The target is a nucleotidyltransferase domain-containing protein from a Nitrospirota bacterium.

Target sequence: MMIEVFSLATIRERFGTGTPRRQFLYERLHAVVTRLYETGKVRHIYLFGSFSTEAPMPNDVDLFVVMAADFRTTGLPDELLAVFIHDTCRIRYNADVFWVTESIGAEHIADALTVFSRDRQFRTQPIVEVIP

Starting nanobody, numbered sequentially along the chain: QVQLQESGGGLVQAGGSLRLSCAVSGSRFRLYSYGWYRQAPGKQREFVASISPTGSTNYRDSVKGRFTISRDNAKNTVYLQMNSLKPEDTAVYYCNAKFFLLSPEDGEYNYWGQGTQVTVSS

Backbone model:
Amino acid sequence: MMIEVFSLATIRERFGTGTPRRQFLYERLHAVVTRLYETGKVRHIYLFGSFSTEAPMPNDVDLFVVMAADFRTTGLPDELLAVFIHDTCRIRYNADVFWVTESIGAEHIADALTVFSRDRQFRTQPIVEVIP
Amino acid sequence: QVQLQESGGGLVQAGGSLRLSCAVSGSRFRLYSYGWYRQAPGKQREFVASISPTGSTNYRDSVKGRFTISRDNAKNTVYLQMNSLKPEDTAVYYCNAKFFLLSPEDGEYNYWGQGTQVTVSS
């Protein structure tokens, strides 16, 4: 599976313009990615779902995040912790964040990417990797 | 969050067939594994069948060849086709949804329906 790497600026240019809905969702993506990088433990952030496609009205931002094997949520400030609790992240950031640490292993990460890359008709849809 | 509503249960004679349906509300239907479980009075709830997001299936040995689980991603619906029913299949059948990844913080995203009664008369 080929996964292109886009900066946040490139993502804004490609996906975050054109409509107020996409502009709003880009702002949410930017906030979440910023929080994730504040941990110092991000290994990969993958954007998938309708926001990263040509869909006319995406509902939210979908991220699959791989954190360092030693990453722990213990002691995180509430704003950072919120990103790692699925329902709280949806409320605060309009984002579905699904995350693991590297400790699950490369094979399981690759399997997850395969599941995330399929649409409702089992067709392959793009996943992009996000960097600041 | 996911809500599950079962239907299709009822009374059927041994040897007959039933098709159970599980309507799934919420986004991300395709990212869940779905399962059917059953519970007869006085017994523990037991696994019947499951289907993964990629379509892989598993069955309890006693139902293999008689029951078929399937999913329709376009209709957000899971089915259990039950053929060659036996009195021992009598139970309340529950639909279950589990997200395909275990969340390190939230644990297992695991949702249950209310159940539908299946009664197989001899």

Every structure and outcome here is a computed view of the interface, not something measured in a lab.

Would you expect p.Arg28Gly/p.Asp106Gly to destabilise the complex? The binder's Arg28, in CDR1, forms salt bridges with target Asp60, Asp62 and Asp96, near the like-charged Arg90. Its CDR3 Asp106 meets target Ile85 and hydrogen-bonds to the His86 backbone.

Yes, the complex is predicted to be less stable, and the mutant cannot be placed reliably. Glycine probably both forfeits side-chain contacts and loosens the loops.

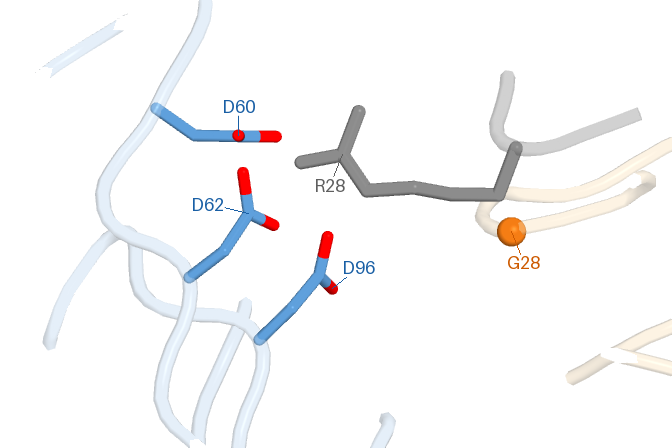
The binder's p.Arg28Gly swap beside target Asp60, Asp62 and Asp96, with the old side chain gray, the new residue orange and target residues blue. Dashes in these pictures mark polar contacts in a single prediction; the text counts only contacts that most of the models share.

Does p.Thr54Ser/p.Phe100Leu/p.Pro104Ile make the binder stick better? Its CDR2 Thr54 grazes target Val115. In CDR3, Phe100 lies against target Ala112, Val115 and Phe116, and Pro104 against Trp99.

No, predicted binding is worse, with no dependable pose. Losing an aromatic ring and a loop-stiffening proline together may be too much.

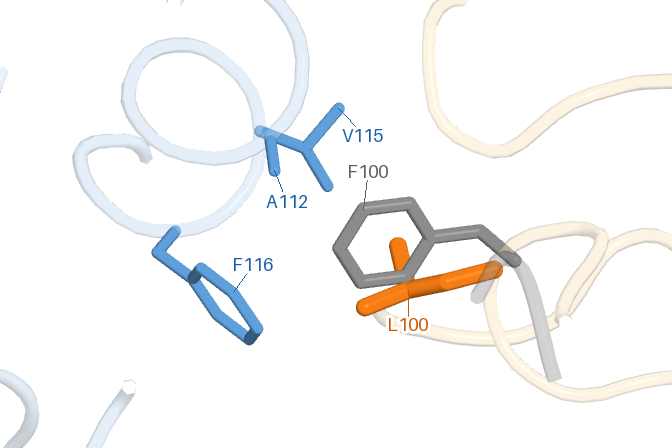
The p.Phe100Leu swap, laid onto the earlier pose, near target Ala112, Val115 and Phe116.

Should p.Leu102Asn/p.Tyr109Gln be avoided? In the binder's CDR3, Leu102 brushes target Trp99 and Tyr109 rests on His86.

No, it boosts predicted binding, and both swaps are kept. Neither new residue holds a steady target contact. However, binder Ser103 now lies against target Trp99 and hydrogen-bonds to its backbone, and Arg28 gains packing with Asp96, although Leu101 leaves Ala112. The benefit may be indirect, through how CDR3 settles.

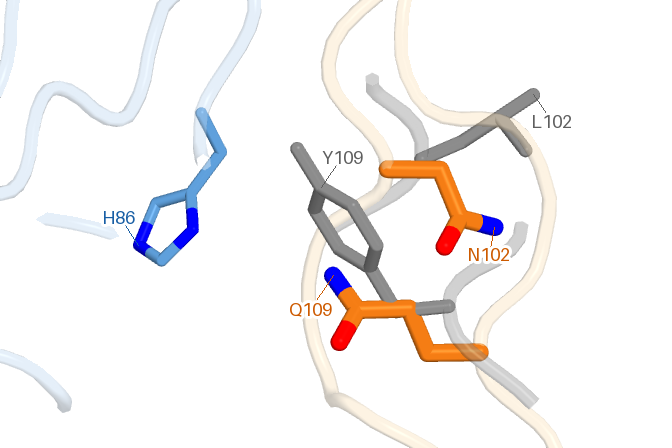
The p.Leu102Asn/p.Tyr109Gln swaps with target His86.

Is p.Ser56Arg/p.Leu101Phe/p.Ser103Asp an improvement over the best design so far? The binder's CDR2 Ser56 has no lasting contact. In CDR3, Leu101 touches target Phe64, Val100 and Phe116, while Ser103 has its new hold on Trp99.

Yes, a predicted improvement, and all three swaps carry forward. The pose shifts, and Arg56 forms salt bridges with target Glu107 and Asp111. Phe101 adds Phe98 and Ala112 to leucine's partners, while Asp103 only skims Trp99. Binder Thr54 also gains a hydrogen bond to target Asp111. Matched charges and a better-filled hydrophobic patch could both contribute.

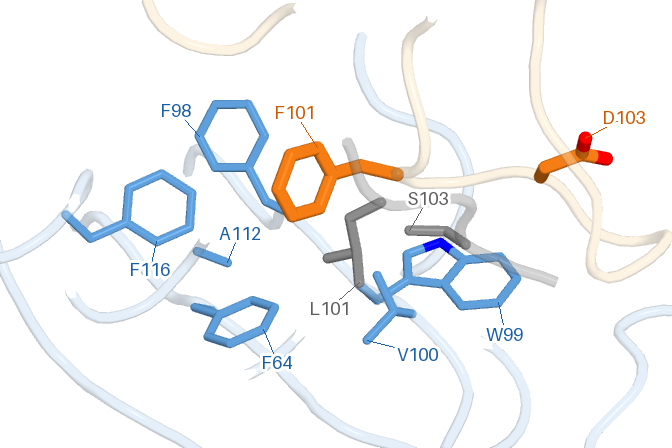
The p.Leu101Phe/p.Ser103Asp swaps, with the old binder laid onto the new pose, among target Phe64, Phe98, Trp99, Val100, Ala112 and Phe116.

In which direction does p.Phe100Ile/p.Phe101Lys push binding? The binder's Phe100 now leans on target His108, and Phe101 sits among Phe64, Phe98, Val100, Ala112 and Phe116.

Sharply downward in the prediction, leaving the pose uncertain. Lysine is the likelier culprit, since a charge is costly to bury among nonpolar side chains.

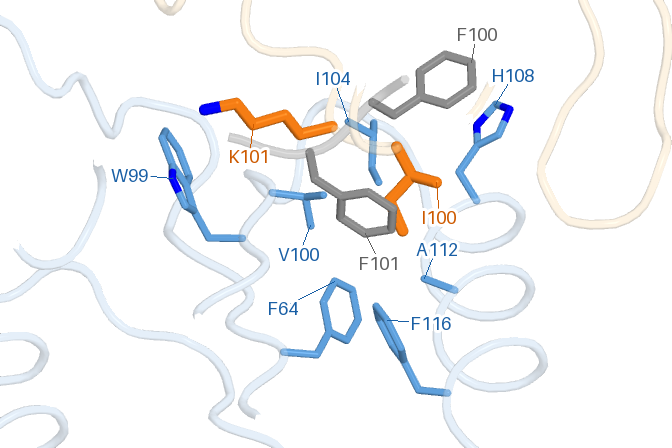
The p.Phe100Ile/p.Phe101Lys swaps near target Phe64, Val100, His108, Ala112 and Phe116.

Does p.Leu31Met/p.Pro53Arg/p.Thr54Ile improve, impair or maintain binding? The binder's CDR1 Leu31 contacts target Phe98 and Phe116. In CDR2, Pro53 grazes target Asp111 and Val115, while Thr54 touches Thr114 and hydrogen-bonds to Asp111.

It likely impairs binding severely, and no convincing pose emerges. Arginine may be too bulky beside target Val115, or methionine may fit the aromatic rings less snugly.

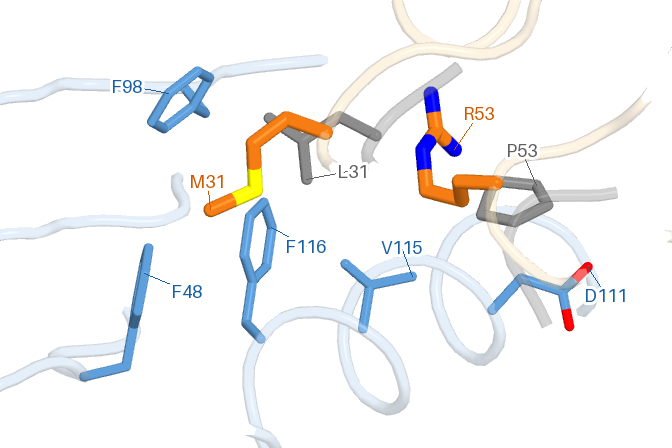
The p.Leu31Met/p.Pro53Arg swaps near target Phe98, Asp111, Val115 and Phe116.

Would you expect p.Pro53Leu/p.Thr54Ile/p.Phe100Leu to destabilise the complex? The binder's Pro53 and Thr54 still face the target helix bearing Asp111, Thr114 and Val115, and its Phe100 meets His108.

No, the complex is likely stabilised, and this becomes the best design so far. Leu53 settles against target Val115, and Ile54 covers Asp111 and Thr114 without threonine's hydrogen bond. Leu100 makes only light contact, and binder Asp106 lets go of target Thr101. Closer nonpolar packing along the helix plausibly explains the gain. Ile54 and Leu100 each appeared in a poorer mutant earlier, so their effects seem to depend on the accompanying swaps.

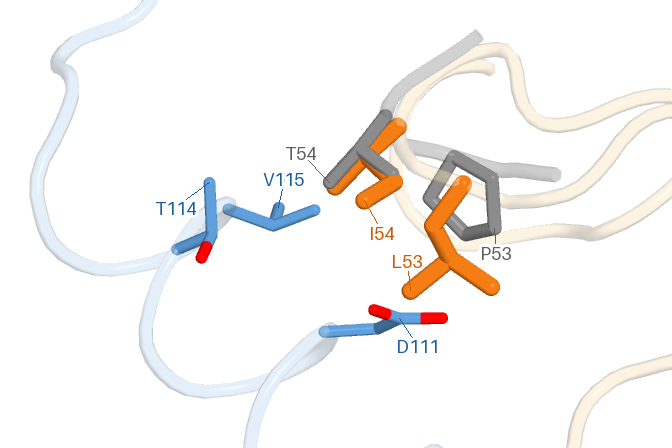
The p.Pro53Leu/p.Thr54Ile swaps beside target Asp111, Thr114 and Val115.

Does p.Leu53Pro/p.Phe101Leu/p.Asn102Leu help the binder hold on? Its Leu53 touches target Val115, and Phe101 fills the hydrophobic patch. Its Asn102 now hydrogen-bonds to the backbone of target Val97 and Trp99, and pairs main chain to main chain with Trp99.

No, predicted binding is much worse, and the pose is unresolved. All three swaps restore starting residues, which suggests that the remodelled interface depends on at least one of their replacements.

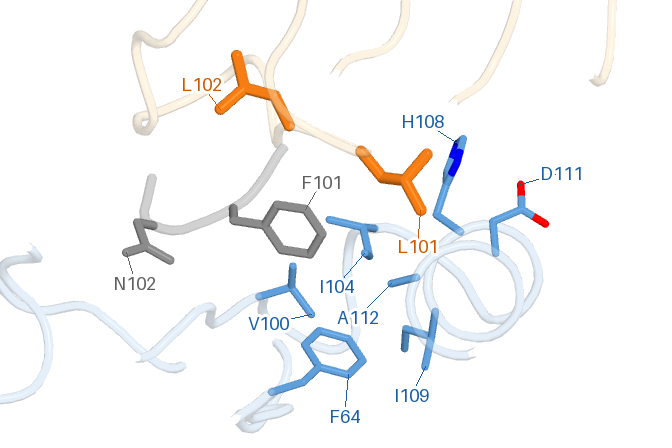
The p.Phe101Leu/p.Asn102Leu swaps, laid onto the earlier pose, near target Phe64, Val100, Ile104 and Ala112.

Should p.Arg28Tyr/p.Arg30Tyr be avoided? In the binder's CDR1, Arg28 hydrogen-bonds to target His86, touches Phe98 and forms a salt bridge with Asp96. Arg30 hydrogen-bonds to the backbone of target Val115 and Arg118.

Not necessarily; the prediction is about neutral, though the swaps are not kept. Tyr28 lies against target His86 and Phe98, and Tyr30 against Val115. Ring packing may offset the lost polar bonds.

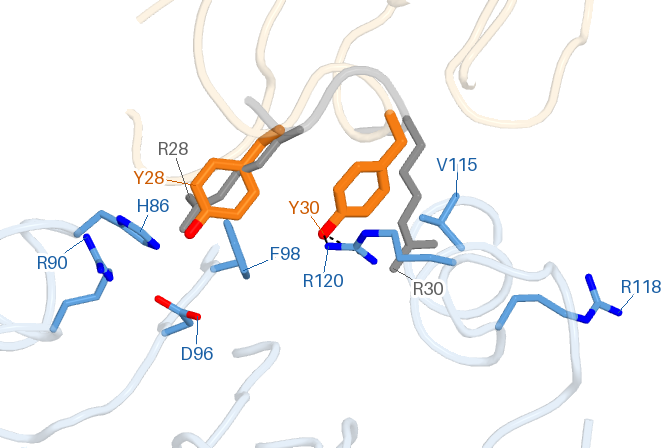
The p.Arg28Tyr/p.Arg30Tyr swaps near target His86, Asp96, Phe98, Val115 and Arg118.

Is p.Leu53Ile/p.Phe101Asp an improvement over the best design so far? The binder's Leu53 rests on target Val115, and Phe101 nestles among Phe64, Phe98, Val100, Ala112 and Phe116.

No, it is predicted to be a large step backward. The pose shifts, and Ile53 reaches target Asp111, Ala112 and Val115, but Asp101 merely brushes Ile104. Binder Phe99 picks up target Phe64, Trp99 and Val100, while Asn102 loses its main-chain pairing. The carboxylate apparently cannot occupy the patch, and the rearrangement does not compensate.

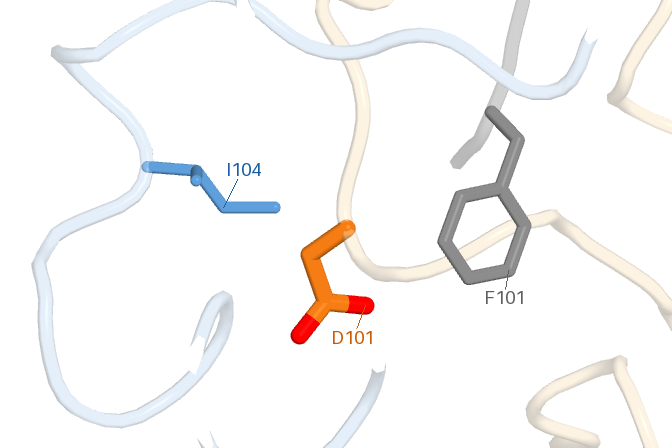
The p.Phe101Asp swap, with the old binder laid onto the new pose, beside target Ile104.

In which direction does p.Arg30Met/p.Asn102Tyr push binding? The binder's Arg30 bonds to the target backbone at Val115 and Arg118, and Asn102 does so at Val97 and Trp99.

Nowhere much; predicted binding stays put, as does the best design so far. Met30 touches target Phe122. Tyr102 retains the main-chain pairing with target Trp99 and spreads over Trp99, Val100, Thr101 and Ile104. That pairing may matter more than the particular side chain.

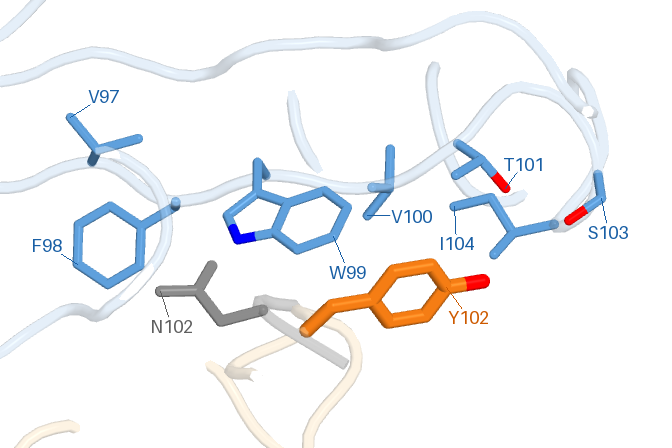
The p.Asn102Tyr swap along target Val97, Trp99, Val100, Thr101 and Ile104.

Would you estimate that p.Arg30Tyr/p.Phe101Gly/p.Asp103Ser improves, impairs or maintains binding? The binder's Arg30 holds the target backbone at Val115 and Arg118, Phe101 occupies the hydrophobic patch, and Asp103 skims Trp99.

It likely impairs binding greatly, with no trustworthy pose. Tyr30 and Ser103 have each been tolerated before, so suspicion falls on Gly101, which has no side chain to fill the patch.

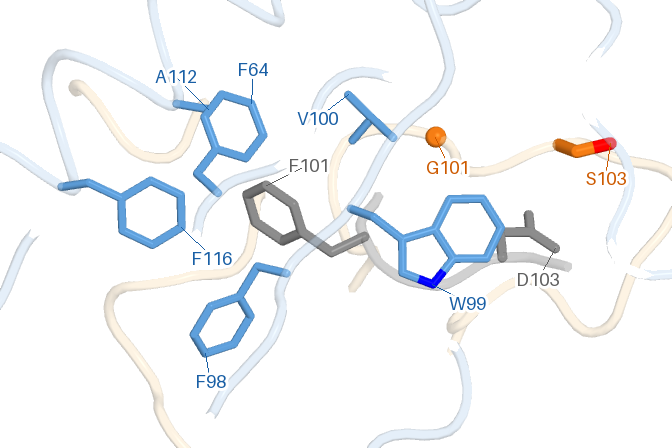
The p.Phe101Gly/p.Asp103Ser swaps, laid onto the earlier pose, near target Phe64, Phe98, Trp99, Val100, Ala112 and Phe116.

Would you expect p.Leu53Tyr/p.Ile54Asn to destabilise the complex? In the binder's CDR2, Leu53 meets target Val115, and Ile54 meets Asp111 and Thr114.

Yes, it is likely destabilised substantially. Tyr53 touches target Asp111 and Val115 and hydrogen-bonds to the His108 backbone. Asn54 bonds to target Asp111 but loses Thr114. These contacts do not readily explain so large a drop, though the new hydrogen bonds may not repay the cost of shedding water.

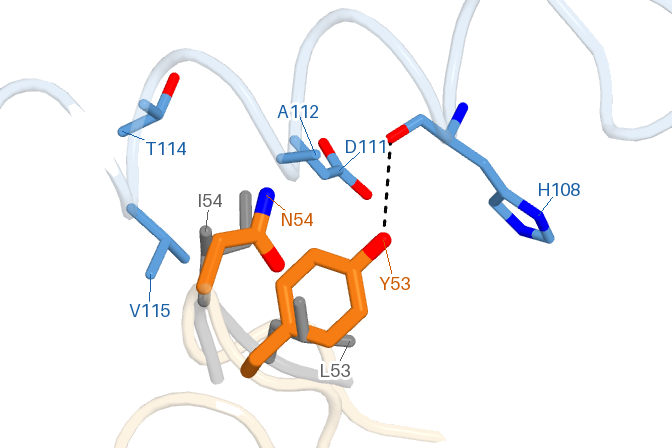
The p.Leu53Tyr/p.Ile54Asn swaps beside target His108, Asp111, Thr114 and Val115.

Does p.Ile54Arg/p.Phe101Thr/p.Pro104Tyr make the binder stick better? Its Ile54 covers target Asp111 and Thr114, Phe101 sits in the hydrophobic patch, and Pro104 touches Thr73 and Trp99.

No, predicted binding worsens. In a shifted pose, Arg54 forms a salt bridge with target Asp111, Tyr104 bonds to the Trp99 backbone, and binder Arg28 regains target Asp60 and Asp62. Thr101, however, only grazes target Ile104 and His108. The added polar contacts probably cannot replace the buried ring.

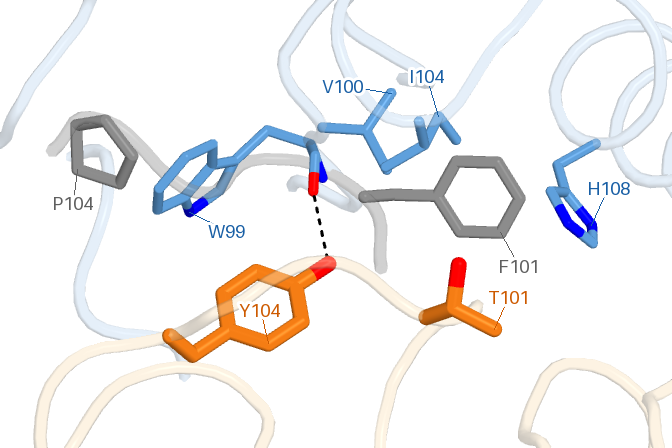
The p.Phe101Thr/p.Pro104Tyr swaps, with the old binder laid onto the new pose, near target Trp99, Val100, Ile104 and His108.

Should p.Leu100Val/p.Phe101Gly/p.Asn102Gly be avoided? The binder's Leu100 lightly touches target Trp99, Val100 and Ile104, Phe101 fills the patch, and Asn102 bonds to the strand at Val97 and Trp99.

Yes, predicted binding drops steeply, and the binder finds no clear placement. Adjacent glycines probably empty the patch and make CDR3 too floppy to pair with the strand.

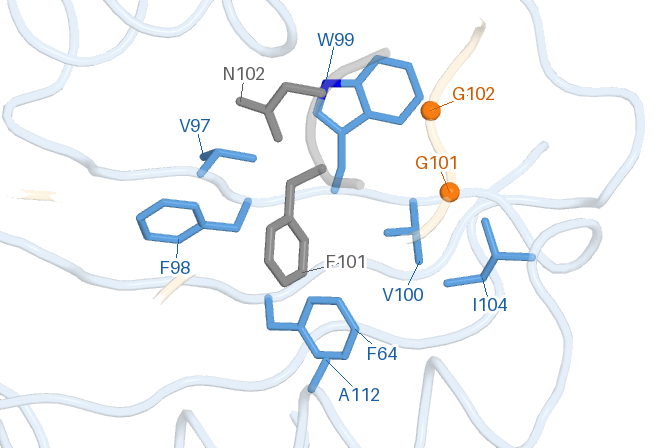
The p.Phe101Gly/p.Asn102Gly swaps, laid onto the earlier pose, near target Phe64, Val97, Phe98, Trp99 and Val100.

Is p.Arg28Tyr/p.Pro104Val an improvement over the best design so far? The binder's Arg28 engages target His86, Asp96 and Phe98, while Pro104 rests on Thr73 and Trp99.

Yes, a predicted improvement, and both swaps are kept. Tyr28 lies against target His86 and Phe98 and hydrogen-bonds to His86 and Asp96. Val104 has only glancing contact with target Thr73, Phe84, Ile85 and Trp99. Tyrosine seems to suit this mixed aromatic and polar surface, but it was part of a neutral mutant earlier and cannot take sole credit.

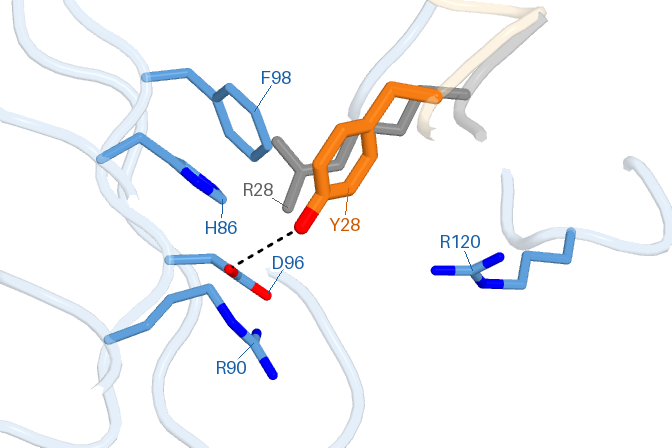
The p.Arg28Tyr swap near target His86, Arg90, Asp96 and Phe98.

This last mutant is the best overall, with a confidently modelled interface and predicted binding far better than at the start.

Final sequence: QVQLQESGGGLVQAGGSLRLSCAVSGSYFRLYSYGWYRQAPGKQREFVASISLIGRTNYRDSVKGRFTISRDNAKNTVYLQMNSLKPEDTAVYYCNAKFLFNDVEDGEQNYWGQGTQVTVSS

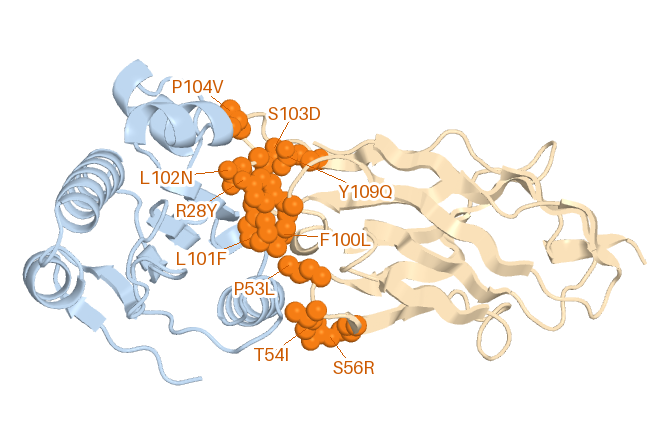
The final complex, with the target pale blue, the binder pale orange and side chains that differ from the start as orange spheres.

Above all, the predictions favor a large hydrophobic side chain at binder position 101, with phenylalanine reaching target Phe64, Phe98, Val100, Ala112 and Phe116. Binder Leu31 and Phe99 flank it on target Phe98. Position 102 should preserve the main-chain pairing with target Trp99, as asparagine and tyrosine both do.

Along the target helix, the predictions favor aliphatic residues at binder positions 53 and 54, covering Val115, Asp111 and Thr114, and arginine at 56, facing Glu107 and Asp111. At position 28, tyrosine offers a ring and a hydroxyl to target His86, Phe98 and Asp96, while position 30 appears more forgiving.

They disfavor charged or small residues at 101, glycines in CDR3, and bulky polar residues at 53. Because every mutant combines swaps, these preferences are inferences, but they suggest that extra hydrogen bonds and salt bridges are a poor trade for hydrophobic fit on this target.